# Fitting an antibody to a greasy patch among charges

An exposed phenylalanine, methionine and leucine offer an antibody something to bury, but here they sit among lysines and acidic residues that are costly to strip of water. A binder has to cover the first group while accommodating the second. That was the problem posed by this site on an ACB domain-containing protein from the leotiomyceta fungi.

Target sequence: MPAPQSAQFKKAVEDSRKLKQKPSDTELLDMYALFKQGTQDPPIEQTNAPGMFELKEKAKRNAWQKVVDAGTSPQDAQTQYIKLVGSLKSKYGYDG

Starting antibody Fv: VH: QITLKESGPTLVKPTQTLTLTCTFSGFSLSEPYVAISWIRQPPGKALEWLASIMSSDDNAYNPSLKSRLTVTKDTSKNQVVLTMTNMDPVDTATYYCARVDFSTIDYWGQGTLVTVSS VL: DIQMTQSPSSLSTSVGDRVTITCRASQDIGDYLAWYQQKPGKAPKLLIYDADRLRSGVASRFSGSGSGTDFTFTISSLQPEDVATYFCQQNFKLPYTFGQGTKLEIK

Predicted structure:
């Protein structure tokens, strides 16, 4: 069941697309994991594992699994996502 | 600095088995999301992916060539070995080993031309 | 297998010109596309990955765009050292497949 999205979270998602420079792969994985946990559309247990040589998809799922294993609720994931995007706006600049 | 180098015979007769060794440095197959791929290029033609190997025991092969290909590794020596059986003149190509990082081929060896002729 | 079709197969233009090469996938590959430069007798060199991300150390005159099935590679101002063959490659599914290449020459 999808989680409700706060207005601040929706704004952060929009802002993440307006960064003046592309974030590092690690930063992108962190944003992906928090977004997926925050939205639950679907939850990780309702997804299929990527194939053995789908290395980028494996990295994305493993980053998401770490957020799940930390016990992060959808609400907490949205809060952490907002904070992460805020730090990336400071680091890379932003067009908004 | 990341490097890969192919070594092995440059001339092979039809029906013989080709064995090529990829020796790499500057990274390890034990790193997450890293693989080594073998790719060939016949003269003047498109690149063709042959096989990939990672730290796990599972390998992947091009389905059109799967019965002829074996890839193995020796992680202590930073080496990957490609074996291709029953060589034919159409298999004449430059053979490359390359690093895959997060599904992207980002470093290539210099390549070795293998000619198959009687 | 996902077929990658490049256009044009060859191109001859002048230094300073804008160069455009297209690549079409036979099915949706998202942004799982890379562009390579290959000079005669040399291995391919990665220029663009994830359709539009410039590899570190590659000149800014190179760029990529597109998603899904239609992709474009651009050289904004052709330089003499850009004479090469350029290939697209999908890394969405195995087997990895490559375009047939575009040979770029200077008039």
């Amino acid at each position: 069941m999808p989680a409700p999205q706060s207005a601040q979270f929706k704004k952060a998602v929009e802002d993440s697309r307006k960064l003046k420079q592309k974030p590092s792969d690690t930063e992108l994985l962190d944003m992906y994991a928090l977004f997926k946990q925050g939205t639950q559309d679907p939850p990780i247990e309702q997804t299929n594992a990527p194939g053995m040589f789908e290395l980028k998809e494996k990295a994305k799922r493993n980053a998401w699994q770490k957020v799940v294993d930390a016990g992060t609720s959808p609400q907490d994931a949205q809060t952490q996502y907002i904070k992460l995007v805020g730090s990336l706006k400071s680091k890379y600049g932003y067009d908004g | 600095q990341i490097t890969l180098k192919e070594s092995g015979p440059t001339l092979v007769k039809p029906t013989q088995t080709l064995t090529l060794t990829c020796t790499f440095s500057g990274f390890s197959l034990s790193e997450p999301y890293v693989a080594i791929s073998w790719i060939r290029q016949p003269p003047g033609k498109a690149l063709e992916w042959l096989a990939s190997i990672m730290s796990s025991d599972d390998n992947a092969y091009n389905p059109s060539l799967k019965s002829r290909l074996t890839v193995t590794k020796d992680t202590s020596k930073n080496q990957v070995v490609l074996t291709m059986t029953n060589m034919d003149p159409v298999d004449t190509a430059t053979y490359y080993c390359a690093r895959v990082d997060f599904s992207t081929i980002d470093y290539w060896g210099q390549g070795t031309l293998v000619t198959v002729s009687s | 297998d996902i077929q990658m079709t490049q256009s044009p197969s060859s191109l001859s233009t002048s230094v300073g010109d804008r160069v455009t090469i297209t690549c079409r996938a036979s099915q949706d590959i998202g942004d799982y596309l890379a562009w390579y430069q290959q000079k005669p007798g040399k291995a391919p060199k990665l220029l663009i990955y994830d359709a539009d991300r410039l590899r570190s150390g590659v000149a800014s005159r190179f760029s990529g765009s597109g998603s899904g099935t239609d992709f474009t590679f651009t050289i904004s101002s052709l330089q003499p050292e850009d004479v090469a063959t350029y290939f697209c490659q999908q890394n969405f599914k195995l087997p990895y497949t490559f375009g047939q290449g575009t040979k770029l020459e200077i008039k």

All structures and mutation effects were computed predictions, not measurements. Each candidate was compared with the baseline, the best design up to that point. Numbering runs sequentially along each chain. Antibody residues are marked heavy-chain or light-chain, and unmarked residues belong to the target.

## 1. Heavy-chain Y33V + light-chain R53F

Heavy-chain Tyr33, in CDR-H1, lay against Lys58 and Ala59 and hydrogen-bonded to Asn62. Light-chain Arg53, in CDR-L2, touched Lys22, bonded to the Pro23 backbone and formed a salt bridge with Asp25.

The predicted effect on binding was unfavorable. No reliable pose emerged, so the loss of polar bonds was only a plausible cause.

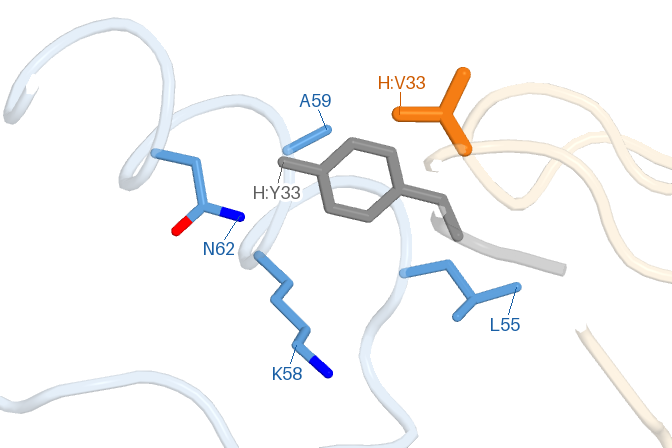
Heavy-chain Y33V near Lys58, Ala59 and Asn62, with the old side chain gray, the new one orange and target residues blue. Dashes in these pictures mark polar contacts in a single prediction; a bond that most other predictions lack is treated as absent in the text.

## 2. Heavy-chain F102V + light-chain Y32P

Heavy-chain Phe102, in CDR-H3, rested on Leu29 and Ala59. Light-chain Tyr32, in CDR-L1, contacted Lys56 and hydrogen-bonded to Glu57.

This candidate was expected to bind less readily and could not be placed confidently. Proline cannot supply tyrosine's hydrogen bond, but either mutation could have been responsible.

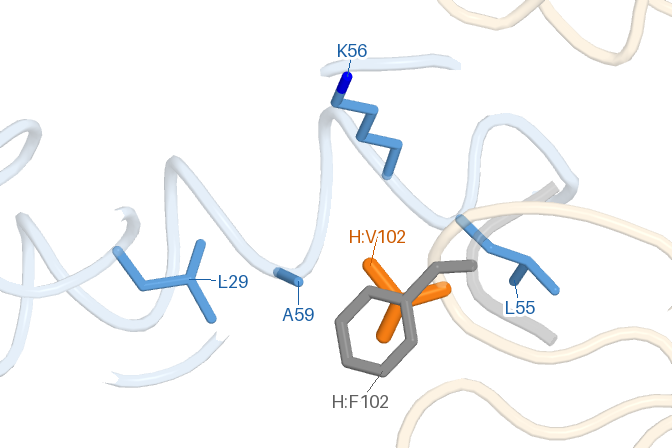
Heavy-chain F102V beside Leu29 and Ala59.

## 3. Heavy-chain F102L

The same ring, lying against Leu29 and Ala59, was exchanged for leucine.

Predicted binding increased greatly, and this became the baseline. Heavy-chain Leu102 settled against Asp25 and Lys56, suggesting that a smaller, branched side chain fitted better than a flat ring. The gain came even though light-chain Asp50 now lay near the similarly charged Asp25.

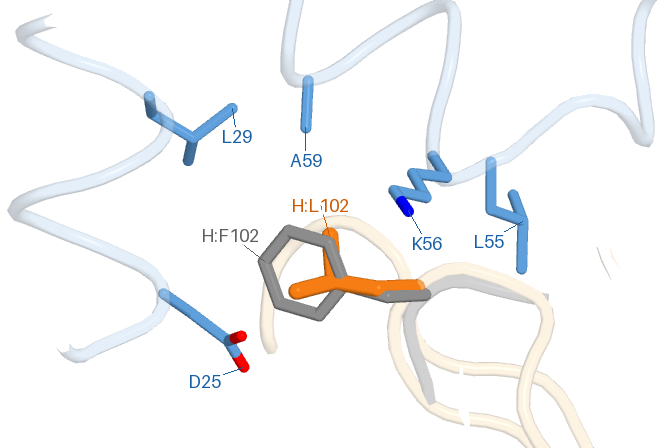
Heavy-chain F102L among Asp25, Leu29, Lys56 and Ala59.

## 4. Heavy-chain A60M + L102M

Heavy-chain Ala60, in CDR-H2, touched Phe53, while heavy-chain Leu102 met Asp25 and Lys56.

The result was a worse predicted binder. Both methionines kept those contacts, and heavy-chain Met102 also reached Leu29 and Ala59. Crowding may have contributed, as may repulsion from heavy-chain Asp101, now close to Asp25.

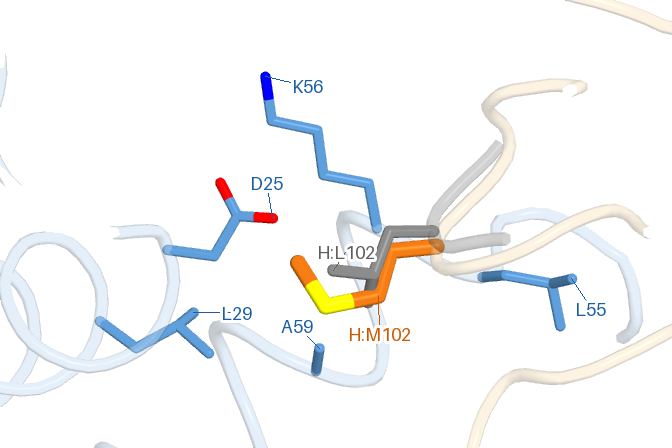
Heavy-chain L102M with Asp25, Leu29, Lys56 and Ala59.

## 5. Heavy-chain S52N + L102F

Heavy-chain Ser52, in CDR-H2, sat against Phe53. Heavy-chain Leu102, next to Asp25 and Lys56, reverted to phenylalanine.

The computed effect was strongly unfavorable, with no dependable pose. Candidate 3 suggested that the reversion could explain much of this, leaving the asparagine's role unknown.

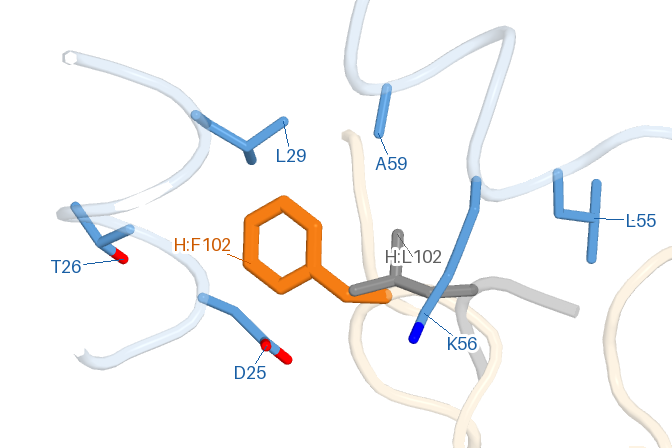
Heavy-chain L102F near Asp25, Leu29 and Lys56.

## 6. Heavy-chain N59L + light-chain R53Y

Heavy-chain Asn59, in CDR-H2, grazed Phe53. Light-chain Arg53 touched Lys22 and Leu28 and bonded to Pro23 and Asp25.

The antibody was predicted to bind about as before, so the baseline stayed. The tyrosine kept only the Lys22 contact, and the leucine remained peripheral. Heavy-chain Asp58 gained contact with Phe53. Reduced repulsion, at Lys22 and between light-chain Asp50 and Asp25, may have offset the lost bonds.

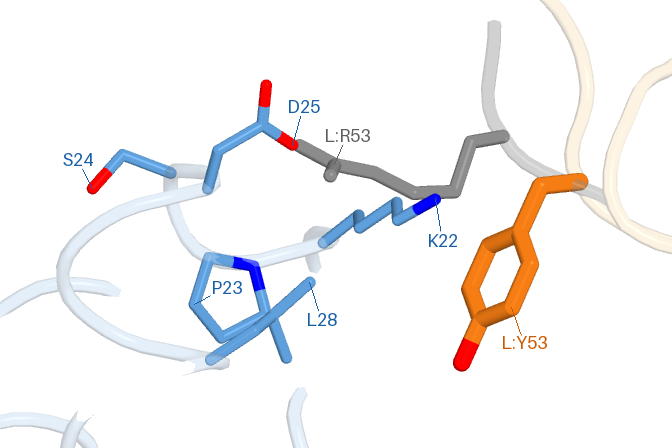
Light-chain R53Y beside Lys22, Pro23, Asp25 and Leu28.

## 7. Heavy-chain V100I + L102V

Within CDR-H3, heavy-chain Val100 brushed Leu55, and heavy-chain Leu102 contacted Asp25 and Lys56.

Modelled binding decreased. The isoleucine still hardly reached Leu55, while the new valine lost Asp25 but made a backbone hydrogen bond with Lys56. Heavy-chain Ser103 lost its bonds to the Leu55 and Lys56 backbone, a cost that new light-chain polar contacts apparently did not repay.

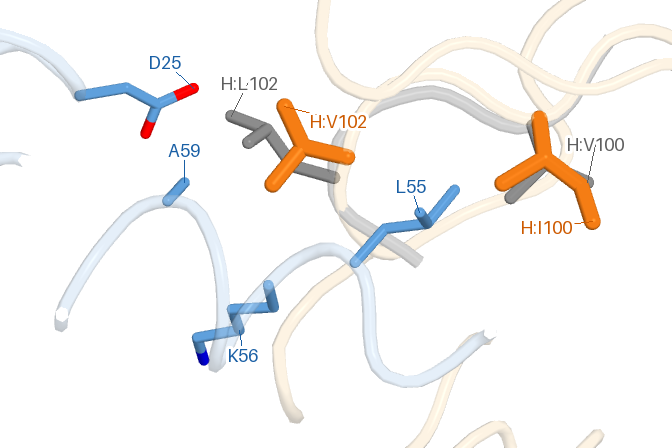
Heavy-chain V100I + L102V near Asp25, Leu55 and Lys56.

## 8. Heavy-chain M54L + N59T

In CDR-H2, heavy-chain Met54 lay against Met52 and Phe53, and heavy-chain Asn59 skimmed Phe53.

This gave a better predicted binder, and both mutations were carried forward. The contacts were essentially unchanged and did not explain the gain. Leucine's lower flexibility might have helped, but neither mutation was tested alone.

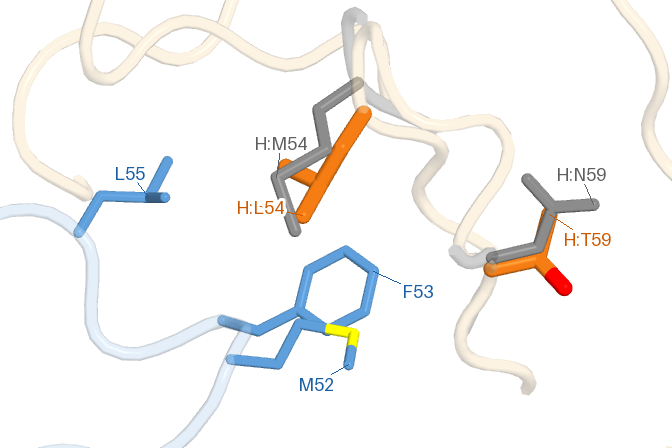
Heavy-chain M54L + N59T beside Met52 and Phe53.

## 9. Heavy-chain S52W + S103F

Heavy-chain Ser52 touched Phe53, and heavy-chain Ser103, in CDR-H3, hydrogen-bonded to the backbone of Leu55 and Lys56.

The prediction was strongly unfavorable. The antibody adopted a different pose, with both rings on Leu55 and the new phenylalanine also against Lys56 and Ala59. The original arrangement probably lacked room for them, and phenylalanine could not replace the hydroxyl's bonds.

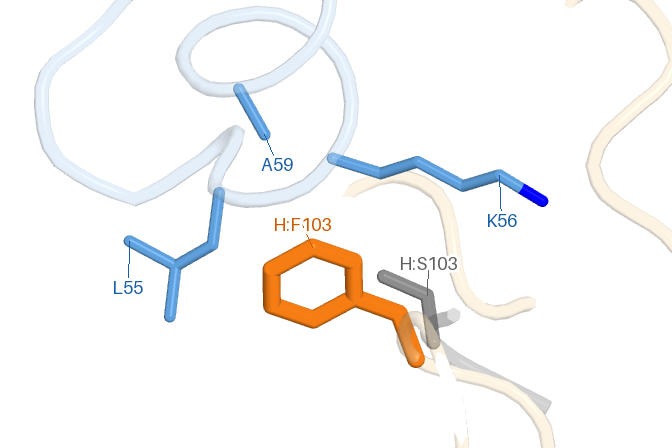
Heavy-chain S103F near Leu55, Lys56 and Ala59, with the old binder laid onto the new pose.

## 10. Light-chain Y32H + L94W

Light-chain Tyr32 leaned on Lys56 and bonded to Glu57, while light-chain Leu94, in CDR-L3, contacted Phe53.

This antibody was expected to bind far less readily. Tryptophan kept the Phe53 contact, but histidine scarcely reached Lys56 or Glu57. The shorter ring was a likely cause, though tryptophan's bulk could also have mattered.

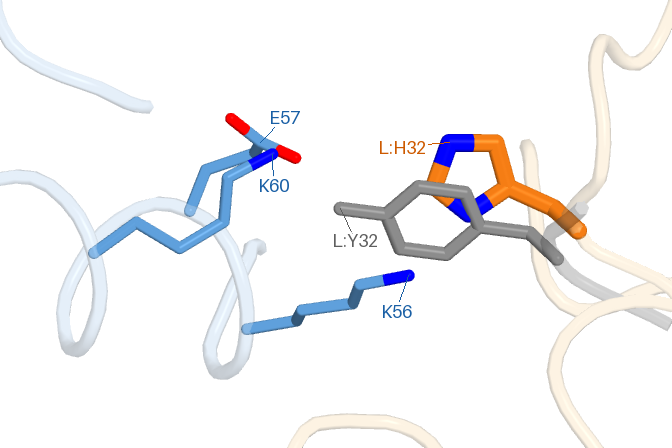
Light-chain Y32H with Lys56, Glu57 and Lys60.

## 11. Heavy-chain A60S + light-chain D50Y

Heavy-chain Ala60 touched Phe53, and light-chain Asp50, in CDR-L2, formed a salt bridge with Lys56.

Computed binding fell sharply, and the pose was uncertain. Removing the lysine's charge partner and placing a hydroxyl beside a hydrophobic ring were both possible costs.

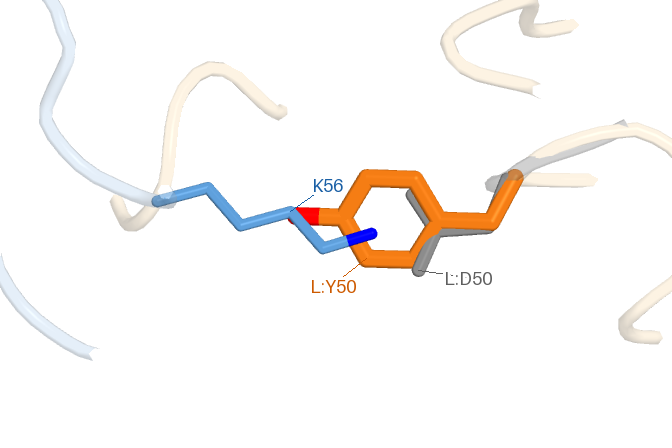
Light-chain D50Y near Lys56, with the variant laid onto the earlier design's pose.

## 12. Heavy-chain V34W + L102Y

Heavy-chain Val34, in CDR-H1, had only glancing contact with Leu55. Heavy-chain Leu102 rested on Asp25 and Lys56.

The pair made a far worse predicted binder. Tryptophan stayed marginal, and heavy-chain Tyr33 lost contact with Leu55. The new tyrosine kept Lys56 but traded Asp25 for Leu29 and Ala59, echoing phenylalanine and suggesting again that rings fitted poorly here.

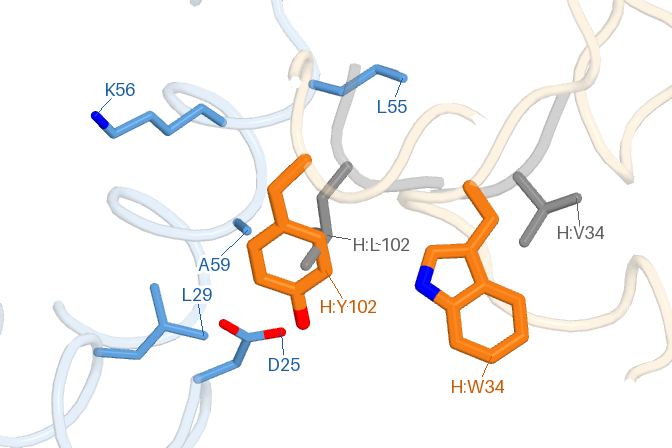
Heavy-chain V34W + L102Y among Asp25, Leu29, Leu55 and Ala59.

## 13. Light-chain Y96L

Light-chain Tyr96, in CDR-L3, only brushed Phe53.

Its replacement was predicted to be unfavorable. Leucine made no consistent target contact. So small a contact loss explained little, though the tyrosine may have supported neighboring loops.

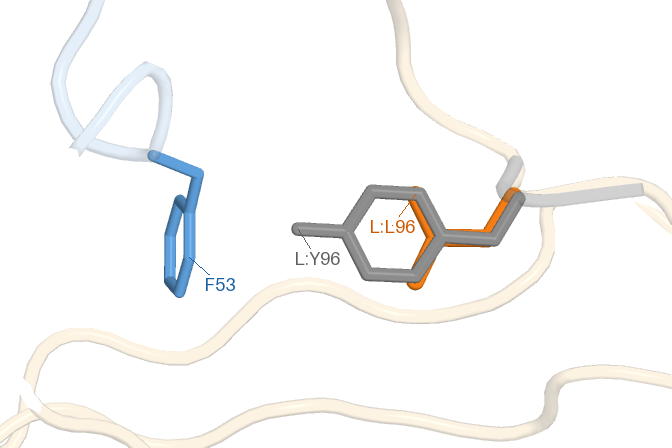
Light-chain Y96L beside Phe53.

## 14. Heavy-chain A60Y

Heavy-chain Ala60 presented just a methyl group to Phe53.

With tyrosine there, the antibody was predicted to bind much less readily. No trustworthy pose emerged, but this single mutation suggested a space too tight for a ring.

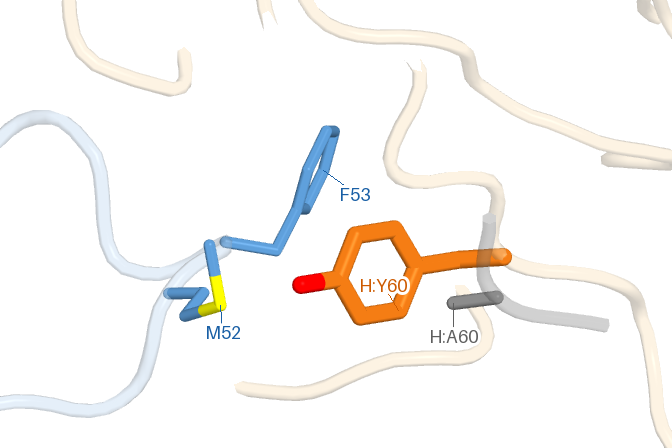
Heavy-chain A60Y near Met52 and Phe53.

## 15. Heavy-chain A35M + D101R

Heavy-chain Ala35, in CDR-H1, hardly reached Leu55, and heavy-chain Asp101, in CDR-H3, had no stable target partner.

Predicted binding increased, and both mutations entered the baseline. Methionine nestled against Leu55 and arginine formed a salt bridge with Asp25, while heavy-chain Ser52 loosened from Phe53. Better hydrophobic filling, charge pairing or both could account for the gain.

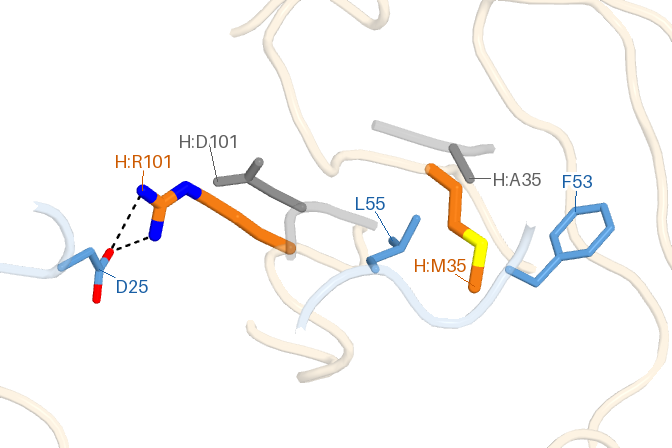
Heavy-chain A35M + D101R with Asp25, Phe53 and Leu55.

## 16. Heavy-chain S52Y + light-chain F92S

Heavy-chain Ser52 now only grazed Phe53, and light-chain Phe92, in CDR-L3, skimmed Glu54.

The modelled binder was far worse. Yet the tyrosine lay against Phe53, the new serine still skimmed Glu54, and light-chain hydrogen bonds appeared to Lys60 and the Phe53 backbone. These contacts did not explain the loss.

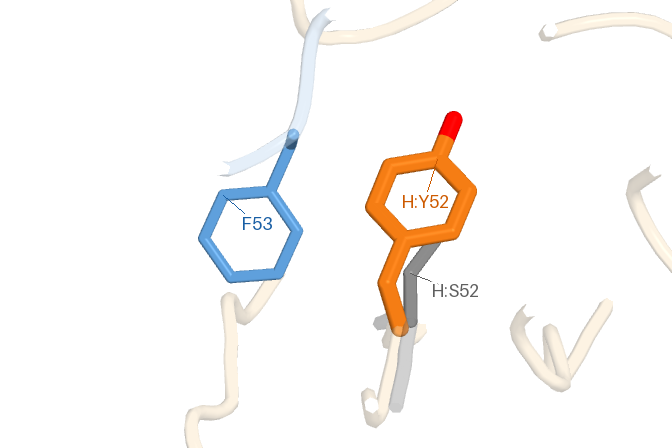
Heavy-chain S52Y beside Phe53.

## 17. Heavy-chain D58W

Heavy-chain Asp58, in CDR-H2, rested against Met52.

The computed effect was unfavorable. Tryptophan reached Phe53 and Leu55 in a shifted pose, where heavy-chain Tyr33 lost Lys58 and Asn62, and heavy-chain Leu54 lost Met52. Accommodating the ring apparently cost more than the new contacts returned.

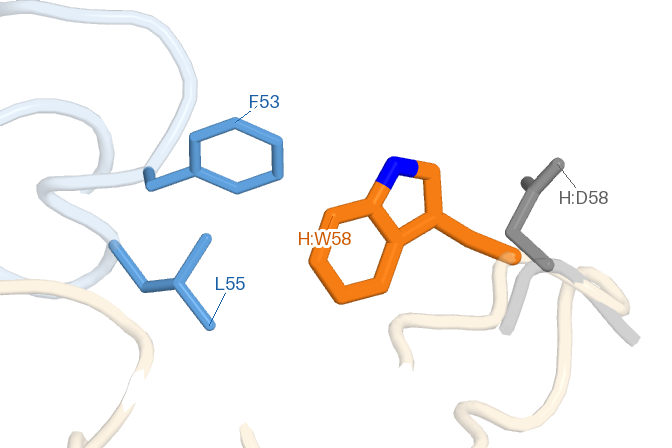
Heavy-chain D58W near Phe53 and Leu55, with the old binder laid onto the new pose.

## What this target wants

The best design was candidate 15, carrying heavy-chain A35M + M54L + N59T + D101R + F102L. It was predicted to bind far better than the start, with a confidently modelled interface.

Final sequence: VH: QITLKESGPTLVKPTQTLTLTCTFSGFSLSEPYVMISWIRQPPGKALEWLASILSSDDTAYNPSLKSRLTVTKDTSKNQVVLTMTNMDPVDTATYYCARVRLSTIDYWGQGTLVTVSS VL: DIQMTQSPSSLSTSVGDRVTITCRASQDIGDYLAWYQQKPGKAPKLLIYDADRLRSGVASRFSGSGSGTDFTFTISSLQPEDVATYFCQQNFKLPYTFGQGTKLEIK

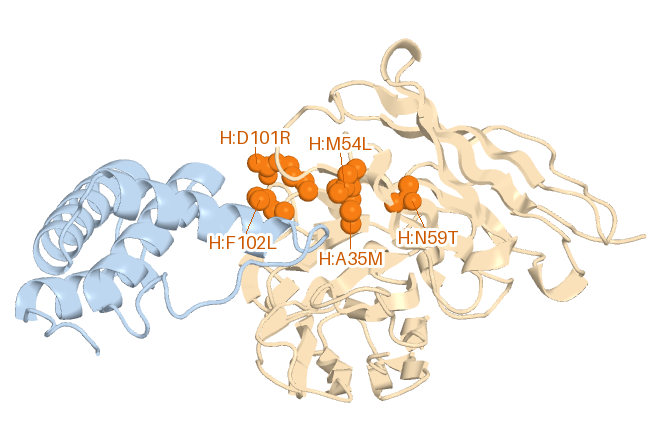
The final complex, with the target pale blue, the binder pale orange and side chains that differ from the start as orange spheres.

The predictions favor aliphatic cover for Met52, Phe53 and Leu55, supplied by heavy-chain Met35, Leu54 and Ala60 and by light-chain Leu94. The clearest preference is for leucine at heavy-chain position 102, the only gain traced to a single mutation.

Around that patch, the favored design pairs heavy-chain Arg101 with Asp25 and light-chain Asp50 with Lys56. It also keeps hydroxyl-bearing side chains for hydrogen bonds: heavy-chain Tyr33 to Asn62, heavy-chain Ser103 to the target backbone, and light-chain Tyr32 to Glu57. Support for these came from paired mutations, so their individual worth is uncertain.

The predictions argue against large rings at heavy-chain positions 58, 60 and 102, and probably 52 and 103, and against trading light-chain Tyr96 for leucine. Overall, they favor side chains that fit the available space and leave the surrounding polar bonds intact.